# Editing a nanobody against a DUF2200 domain-containing protein

The target was a DUF2200 domain-containing protein from Sphingobacteriaceae.

Target sequence: MDNTRVYKMSFAGVYPHYIQKAEKKGRTKAEVDEIIYWLTGYDEDALQQHLDDKTNFETFFAQAPQINPNVSKITGVICGYRVEEIEDKLMQKIRYLDKLVDELAKGKTMEKILRK

Starting nanobody, numbered sequentially along the chain: QVQLVESGGGSVQAGGSLRLSCAASGYTISKYAMAWFRQAPGKGDERVAVIGPGGGSTNYADSVKGRFTISQDNAKNTVYLQMNSLKPEDTALYYCASVRGGTGPTIFDNWGQGTQVTVSS

Computed backbone of the complex, before any changes:
């Protein structure tokens, strides 16, 4: 199975699962949204528009105003892979989001999550 | 080689039940989060149920809560979806997925081919 199925999934279909993962550990939707803004350069209105439009992951990241240049400081394992070693750039961006939300759920502060 | 093979799909009248199976080979499912997804005609993929590594936690889409149960049998390396009180809206291609690692992963990266479920009125 290739990554094509993941790329065509709507971001809106997966977004509630990020929120639920965070909320089960006492973190907030607002914190998840801040991670998304930091990662993609979207603001609240742009994020909501993509959610309303059911934009797929490929388009969501392709239209991001600016992937944060500090993503290079995101390292470590998520889903069995070291995120810094993922070769497919779209999959890597998706796993950056997974990694940061996982850090949130594990209790890291926003200061540590949002690399400077 | 990691492989997921679904079975147990078919046609059933509304209100009926089906049990889907997802047999895994090439790895031990207890180390993975396992999920069932479905794709109805003309709709995107929906994550229906998730069971965490080792069977410790479960999560369900609101649309199926109280009707569907995900479970696993580690001895058979198989994940199940018990579907009760089926509705025509449950008609879809059902497929399983897995991902290795930590707490509550959101994106899966191993996928089965699927088994069709058709619920008639």
């Amino acid at each position: 199975m290739d990554n094509t199925r993941v790329y065509k999934m709507s971001f809106a279909g997966v977004y509630p699962h990020y929120i639920q993962k965070a909320e089960k550990k006492g973190r907030t939707k607002a914190e998840v949204d801040e991670i998304i803004y930091w990662l993609t350069g979207y603001d609240e209105d742009a994020l909501q528009q993509h959610l309303d439009d059911k934009t797929n992951f490929e388009t969501f990241f392709a239209q991001a105003p600016q992937i944060n240049p500090n993503v290079s400081k995101i390292t470590g394992v998520i889903c069995g892979y070291r995120v810094e070693e993922i070769e497919d750039k779209l999959m890597q961006k998706i796993r950056y989001l997974d990694k940061l939300v996982d850090e949130l759920a594990k209790g890291k502060t926003m200061e540590k999550i949002l690399r400077k | 080689q990691v492989q997921l093979v679904e079975s147990g799909g078919g046609s059933v009248q509304a209100g009926g039940s089906l049990r889907l199976s997802c047999a895994a080979s090439g790895y031990t499912i207890s180390k993975y989060a396992m999920a069932w997804f479905r794709q109805a005609p003309g709709k995107g993929d929906e994550r229906v149920a998730v069971i965490g590594p080792g069977g410790g936690s479960t999560n369900y889409a609101d649309s199926v809560k109280g009707r569907f149960t995900i479970s696993q049998d580690n001895a058979k390396n198989t994940v199940y979806l018990q579907m009760n009180s089926l509705k025509p809206e449950d008609t879809a291609l059902y497929y399983c997925a897995s991902v290795r690692g930590g707490t509550g992963p959101t994106i899966f990266d191993n996928w089965g081919q699927g088994t069709q479920v058709t619920v008639s009125s």

Nothing was tested at the bench, so all structures and effects on binding described here are computational predictions.

## R100F/G104D

In the starting design, our initial reference, R100 and G104 of CDR3 lay at the edge of contact, R100 near target C79 and G80 and G104 near target K21. Replacing them with phenylalanine and aspartate was predicted to be strongly deleterious. The variant had no reliable pose, and such faint original contacts do not explain why.

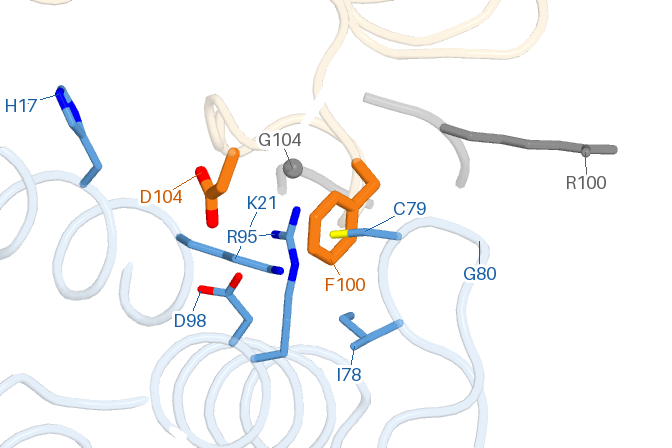
R100F/G104D laid onto the reference pose near target K21, C79 and G80, with old side chains in gray, new ones in orange and target residues in blue. Throughout, dashed lines are the polar contacts of just the one model drawn; the text goes by what most predictions agree on, which may be fewer bonds.

## R100Y/D109S

This variant put tyrosine at the peripheral position 100 and serine in place of CDR3's D109, which formed a salt bridge with target R95. Predicted affinity was far lower, and the binder's placement became uncertain. Serine cannot supply the negative charge, a plausible cause, although the edits were not separated.

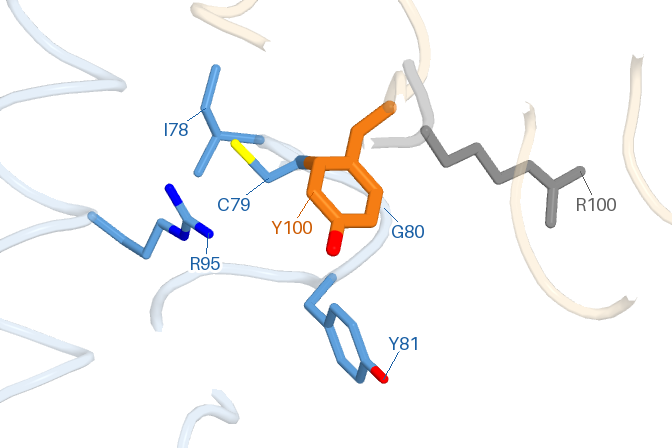
R100Y beside target C79, G80 and Y81.

## N59Y/T103Q

N59 in CDR2 hydrogen-bonded to target Q20, while T103 in CDR3 hydrogen-bonded to target D102 and, through the backbone, to K21. With both enlarged, the modelled interface deteriorated sharply. No dependable pose remained. Either longer side chain might have disturbed the local polar geometry.

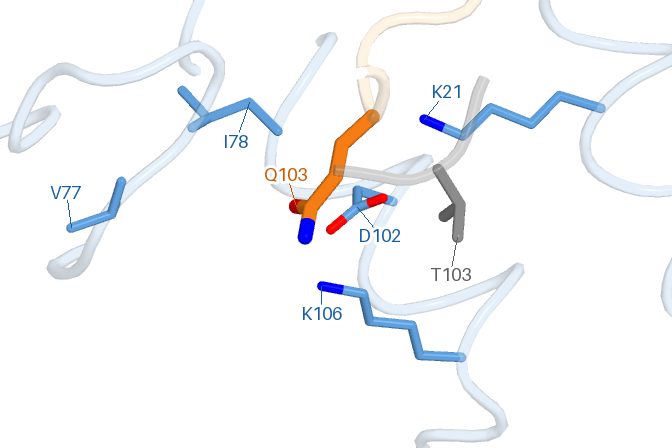
T103Q laid onto the reference pose near target K21 and D102.

## I107L/F108W

I107 of CDR3 sat among target V6, V14, F57, I94, R95 and D98, with a backbone hydrogen bond to R95. Its neighbor F108 only grazed V6 and R95. The modelled interaction got much weaker, leaving no well-defined complex. Leucine has isoleucine's volume but branches differently, which could matter in so enclosed a site; the bulkier tryptophan could also have been responsible.

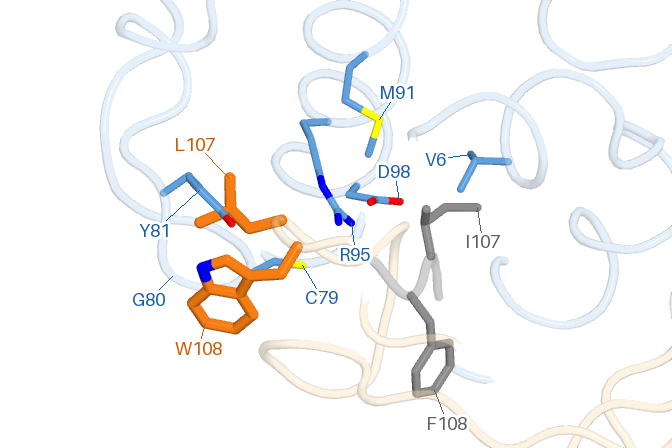
I107L/F108W laid onto the reference pose near target V6, M91, R95 and D98.

## T103R/T106N

Two CDR3 threonines changed here: T103, with its hydrogen bonds to target K21 and D102, and T106, which rested against target V14 and Y18. The pair was predicted to be highly deleterious, and the binder could not be placed with confidence. Arginine may have been unwelcome near the target's lysines, and asparagine lacks the methyl group that threonine offers a nonpolar surface.

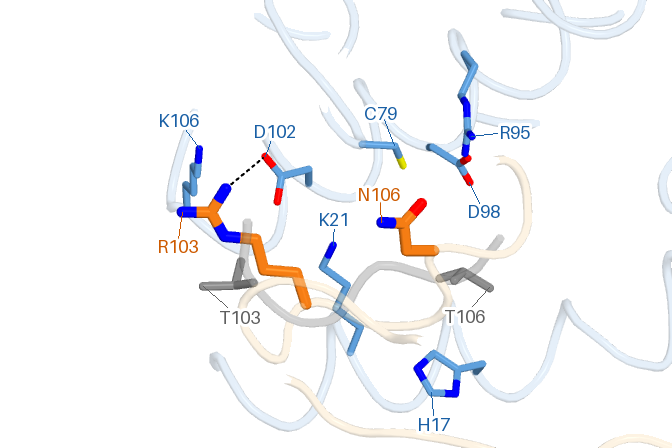
T103R/T106N near target H17, K21, D98 and D102.

## T106L/F108Y

This variant made T106, against target V14 and Y18, larger and nonpolar, and added a hydroxyl to F108, which hardly reached V6 and R95. Predicted affinity was lower, with no trustworthy pose. Leucine may have been too long for the space, though the tyrosine's part is unknown.

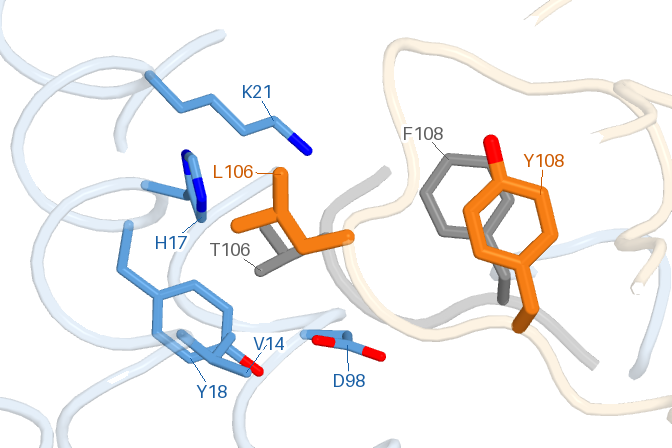
The T106L/F108Y variant near target V14, H17 and Y18.

## R100F/F108Y

Both edits fell on marginal contacts, R100 by target C79 and G80 and F108 by target V6 and R95. The modelled interface deteriorated badly and no longer had a clear geometry. The contacts offer no explanation, but residues that scarcely meet the target may still shape the CDR3 loop.

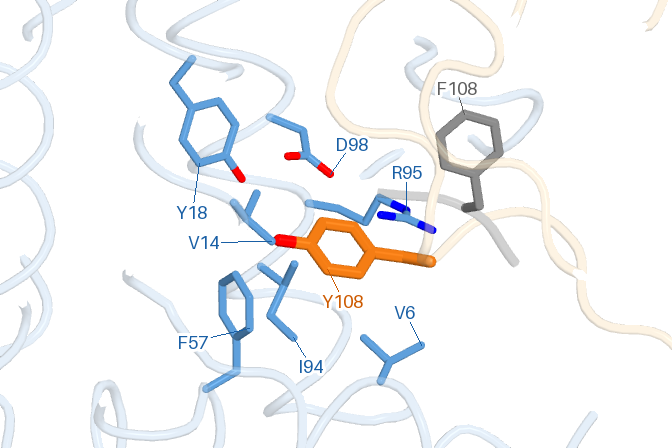
F108Y with target V6, I94 and R95.

## N59S/R100I

N59, the hydrogen-bond partner of target Q20, was shortened, and R100, brushing target C79 and G80, became branched and nonpolar. The modelled interaction was far weaker, without a credible pose. Serine might not have reached Q20, or isoleucine might have strained the loop.

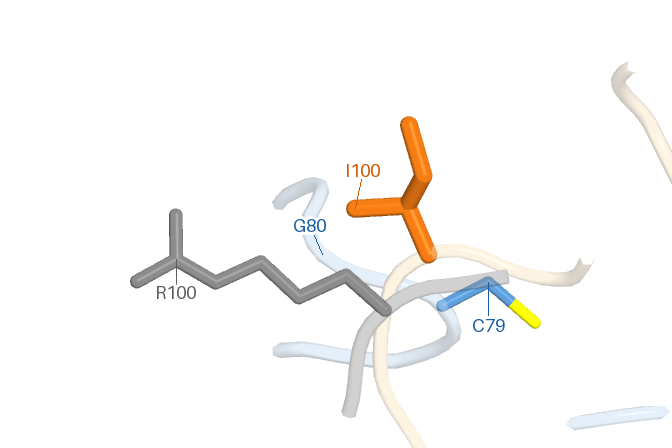
R100I beside target C79 and G80.

## R100Y/G104D

R100 and G104, still only skimming target C79/G80 and K21 respectively, became tyrosine and aspartate. This combination was predicted to be beneficial and became the reference.

Y100 lay against C79 and G80. D104 packed against K21, made a backbone hydrogen bond to it and formed a salt bridge with target K24, so an acid appeared to suit this basic stretch of helix. Elsewhere, binder D109 gained contact with target M1, and I107 lost V14. The variant differed from R100F/G104D only by the tyrosine hydroxyl, which therefore mattered to the prediction, although no hydrogen bond was seen to account for it.

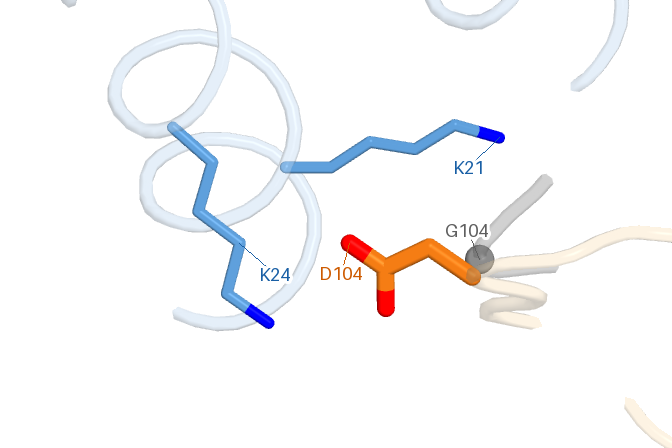
G104D beside target K21 and K24.

## A33S/D104W

A33 in CDR1 had no persistent contact with the target, whereas D104 engaged target K21 and K24. Predicted affinity was higher, and both edits were carried forward.

S33 also stayed clear of the target. W104 gave up the salt bridge and spread over Q20, K21 and K24, suggesting that covering their aliphatic stems can be worth more than pairing a charge. Binder T106 gained packing with target H17 and a hydrogen bond to D98, and I107 recovered V14. The tryptophan is the more obvious explanation, but an indirect effect of S33 cannot be excluded.

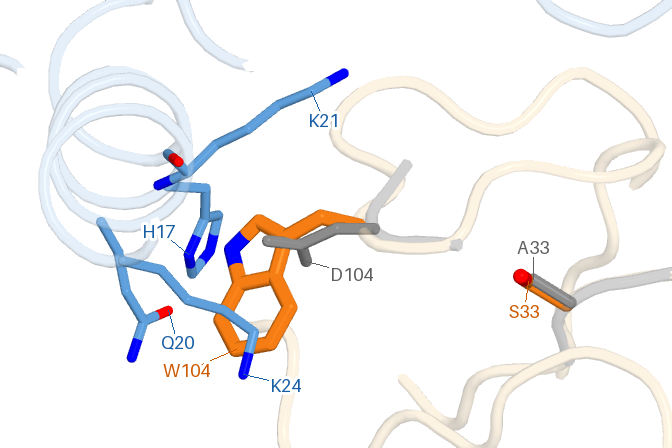
The A33S/D104W variant near target Q20, K21 and K24.

## Y100D/I107V

Y100 lay on target C79 and G80, and I107 occupied the pocket lined by target V6, V14, F57, I94, R95 and D98. With both made smaller, the modelled interaction got weaker.

D100 still touched C79 and G80. V107 kept V6, I94 and the backbone bond to R95, but no longer packed against V14, F57, R95 or D98. An underfilled pocket is the likely reason, though losing the ring at 100 may have contributed.

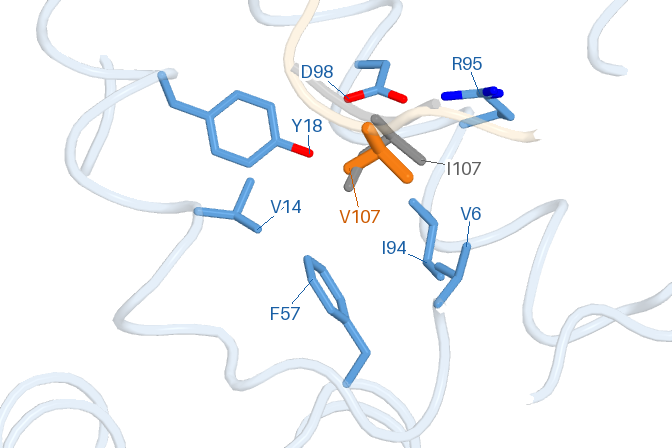
I107V among target V6, V14, F57 and I94.

## N59A/D109W

By now N59 made only glancing contact with target Q20, while D109 touched target M1 and paired with R95. These edits were predicted to be severely deleterious, and no convincing pose emerged. Trading a salt bridge for a bulky neutral ring seems a likelier cause than trimming N59.

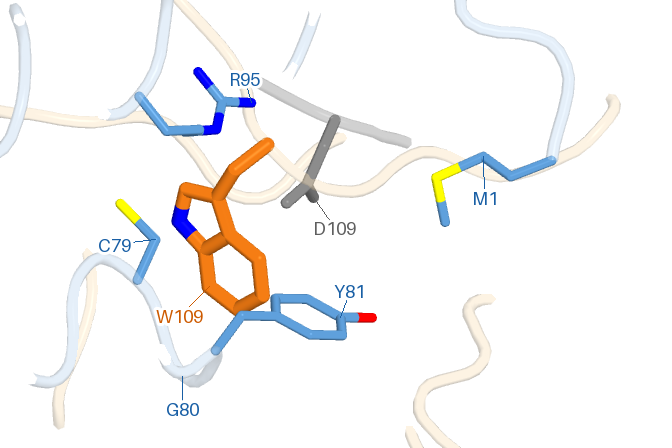
D109W near target M1 and R95.

## Y100F/D109S

This variant removed the hydroxyl from Y100, on target C79 and G80, and the charge from D109, by target M1 and R95. Predicted affinity fell steeply, and the binding mode was unresolved. Either edit could have been enough: phenylalanine at 100 had already fared worse than tyrosine, and serine could not preserve the salt bridge.

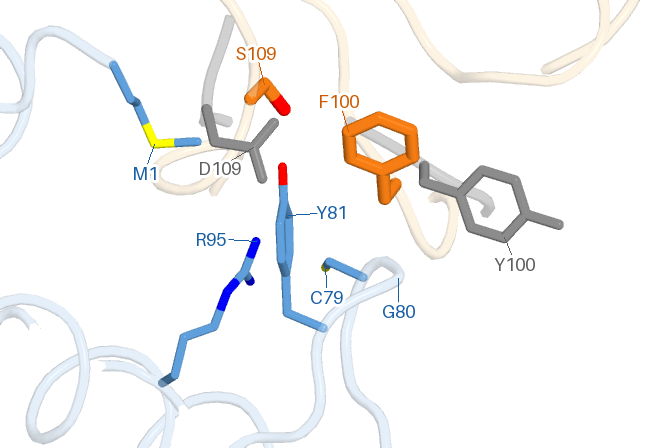
Y100F/D109S near target C79, G80 and R95.

## F108L/D109R

F108, on the fringe of target V6 and R95, became leucine, and D109, the partner of R95, had its charge reversed. The modelled interface deteriorated greatly, with no secure placement of the binder. Repulsion between the arginines is a reasonable inference, though the lost ring may also have counted.

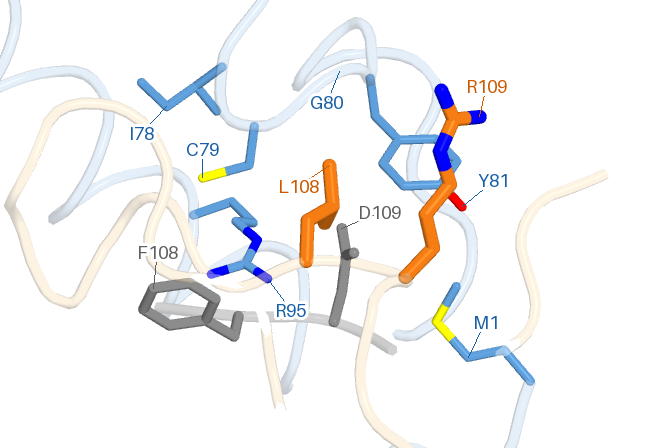
F108L/D109R near target M1, Y81 and R95.

## T106H/D109V

T106 packed against target H17 and Y18 and hydrogen-bonded to D98, and D109 retained its contacts with target M1 and R95. Predicted affinity was much lower for this variant, whose pose was uncertain. Histidine may have crowded position 106, and valine, like the other replacements for D109, could not pair with R95.

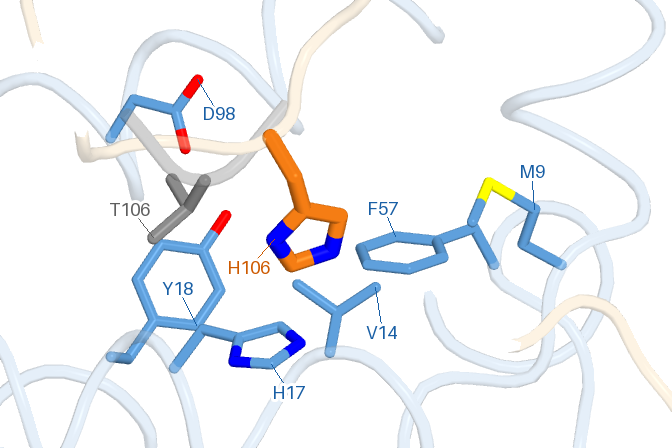
T106H laid onto the reference pose near target H17, Y18 and D98.

## T103D/T106V

T103 no longer had a stable target contact, while T106 lay against target H17 and Y18 and bonded to D98. The modelled interface improved, making this variant the reference.

D103 formed a salt bridge with target K25. V106 kept the packing against H17 and Y18 without the hydrogen bond. Binder D45 lost a salt bridge to target R5, and I107 lost V14. The new charge pair may have outweighed these losses, while valine preserved threonine's compact, branched shape, but neither edit was tried alone.

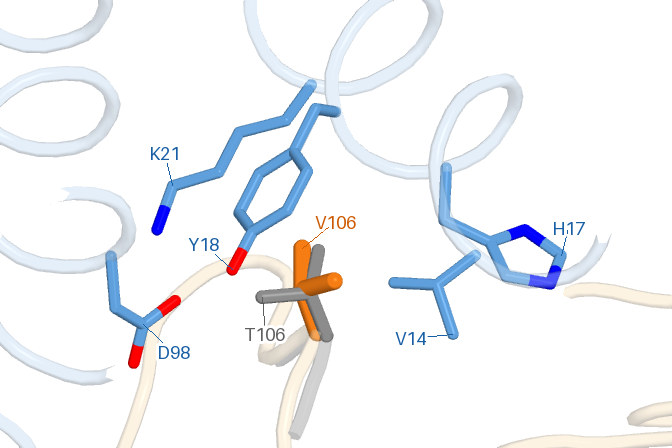
T106V beside target H17, Y18 and D98.

## N59D/V106E

Acids replaced N59, which just reached target Q20, and V106, which sat against target H17 and Y18. The modelled interaction became much weaker, so the reference was kept.

D59 had no consistent contact, and E106 touched V14 and H17 but not Y18. Binder D45 regained its bridge to target R5, but D103 lost K25, and W104 lost both Q20 and its backbone bond to K21. A long acid near target D98 may have displaced this part of CDR3, although N59D was not assessed separately.

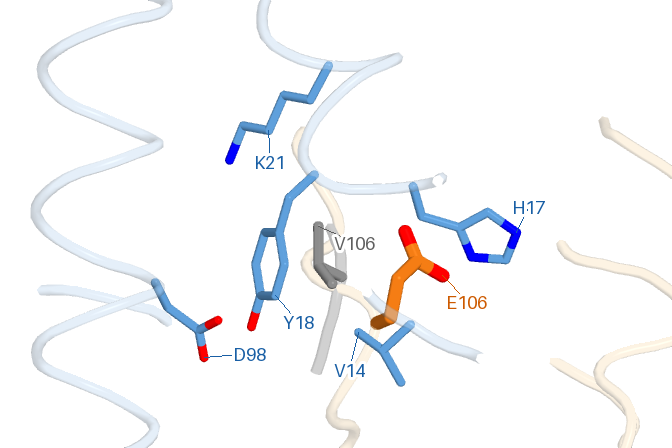
V106E near target V14, H17, Y18 and D98.

## The resulting design

The best design was the T103D/T106V variant, carrying A33S/R100Y/T103D/G104W/T106V relative to the start. Its predicted affinity was far higher than the starting design's, and its interface was modelled with confidence.

Final sequence: QVQLVESGGGSVQAGGSLRLSCAASGYTISKYSMAWFRQAPGKGDERVAVIGPGGGSTNYADSVKGRFTISQDNAKNTVYLQMNSLKPEDTALYYCASVYGGDWPVIFDNWGQGTQVTVSS

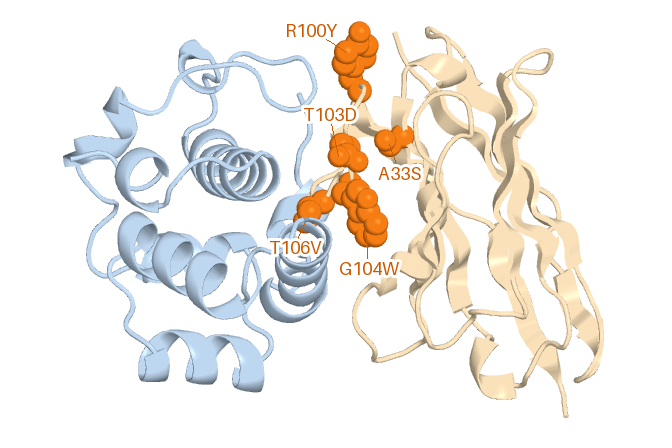
The final complex, with the target in pale blue, the binder in pale orange and the side chains that differ from the start as orange spheres.

## What this target wants from a binder

The predictions favored an interface carried mainly by CDR3. At its center, I107 filled the pocket formed by target V6, F57, I94, R95 and D98, while D109 paired with R95. Along the target's lysine-rich helix, the preferred combination was an acid at 103 for K25, a broad aromatic at 104 over Q20, K21 and K24, and a small β-branched residue at 106 against H17 and Y18. Tyrosine was favored at 100, joining V99 at the target's C79/G80 loop.

The framework also contributed, with F37 on target M9, R47 on H17, Y95 on R5, and W111 across R5, V6 and M9. These positions were never edited, so their preferences remain unknown.

The predictions argued against shrinking or reshaping I107, removing the charge at 109, putting phenylalanine at 100, or placing larger or charged side chains at 106. Variants that changed N59 or F108 also ranked lower, despite those residues' sparse contacts. Since edits always came in pairs, most of these preferences are inferences about combinations and remain tentative for any single residue.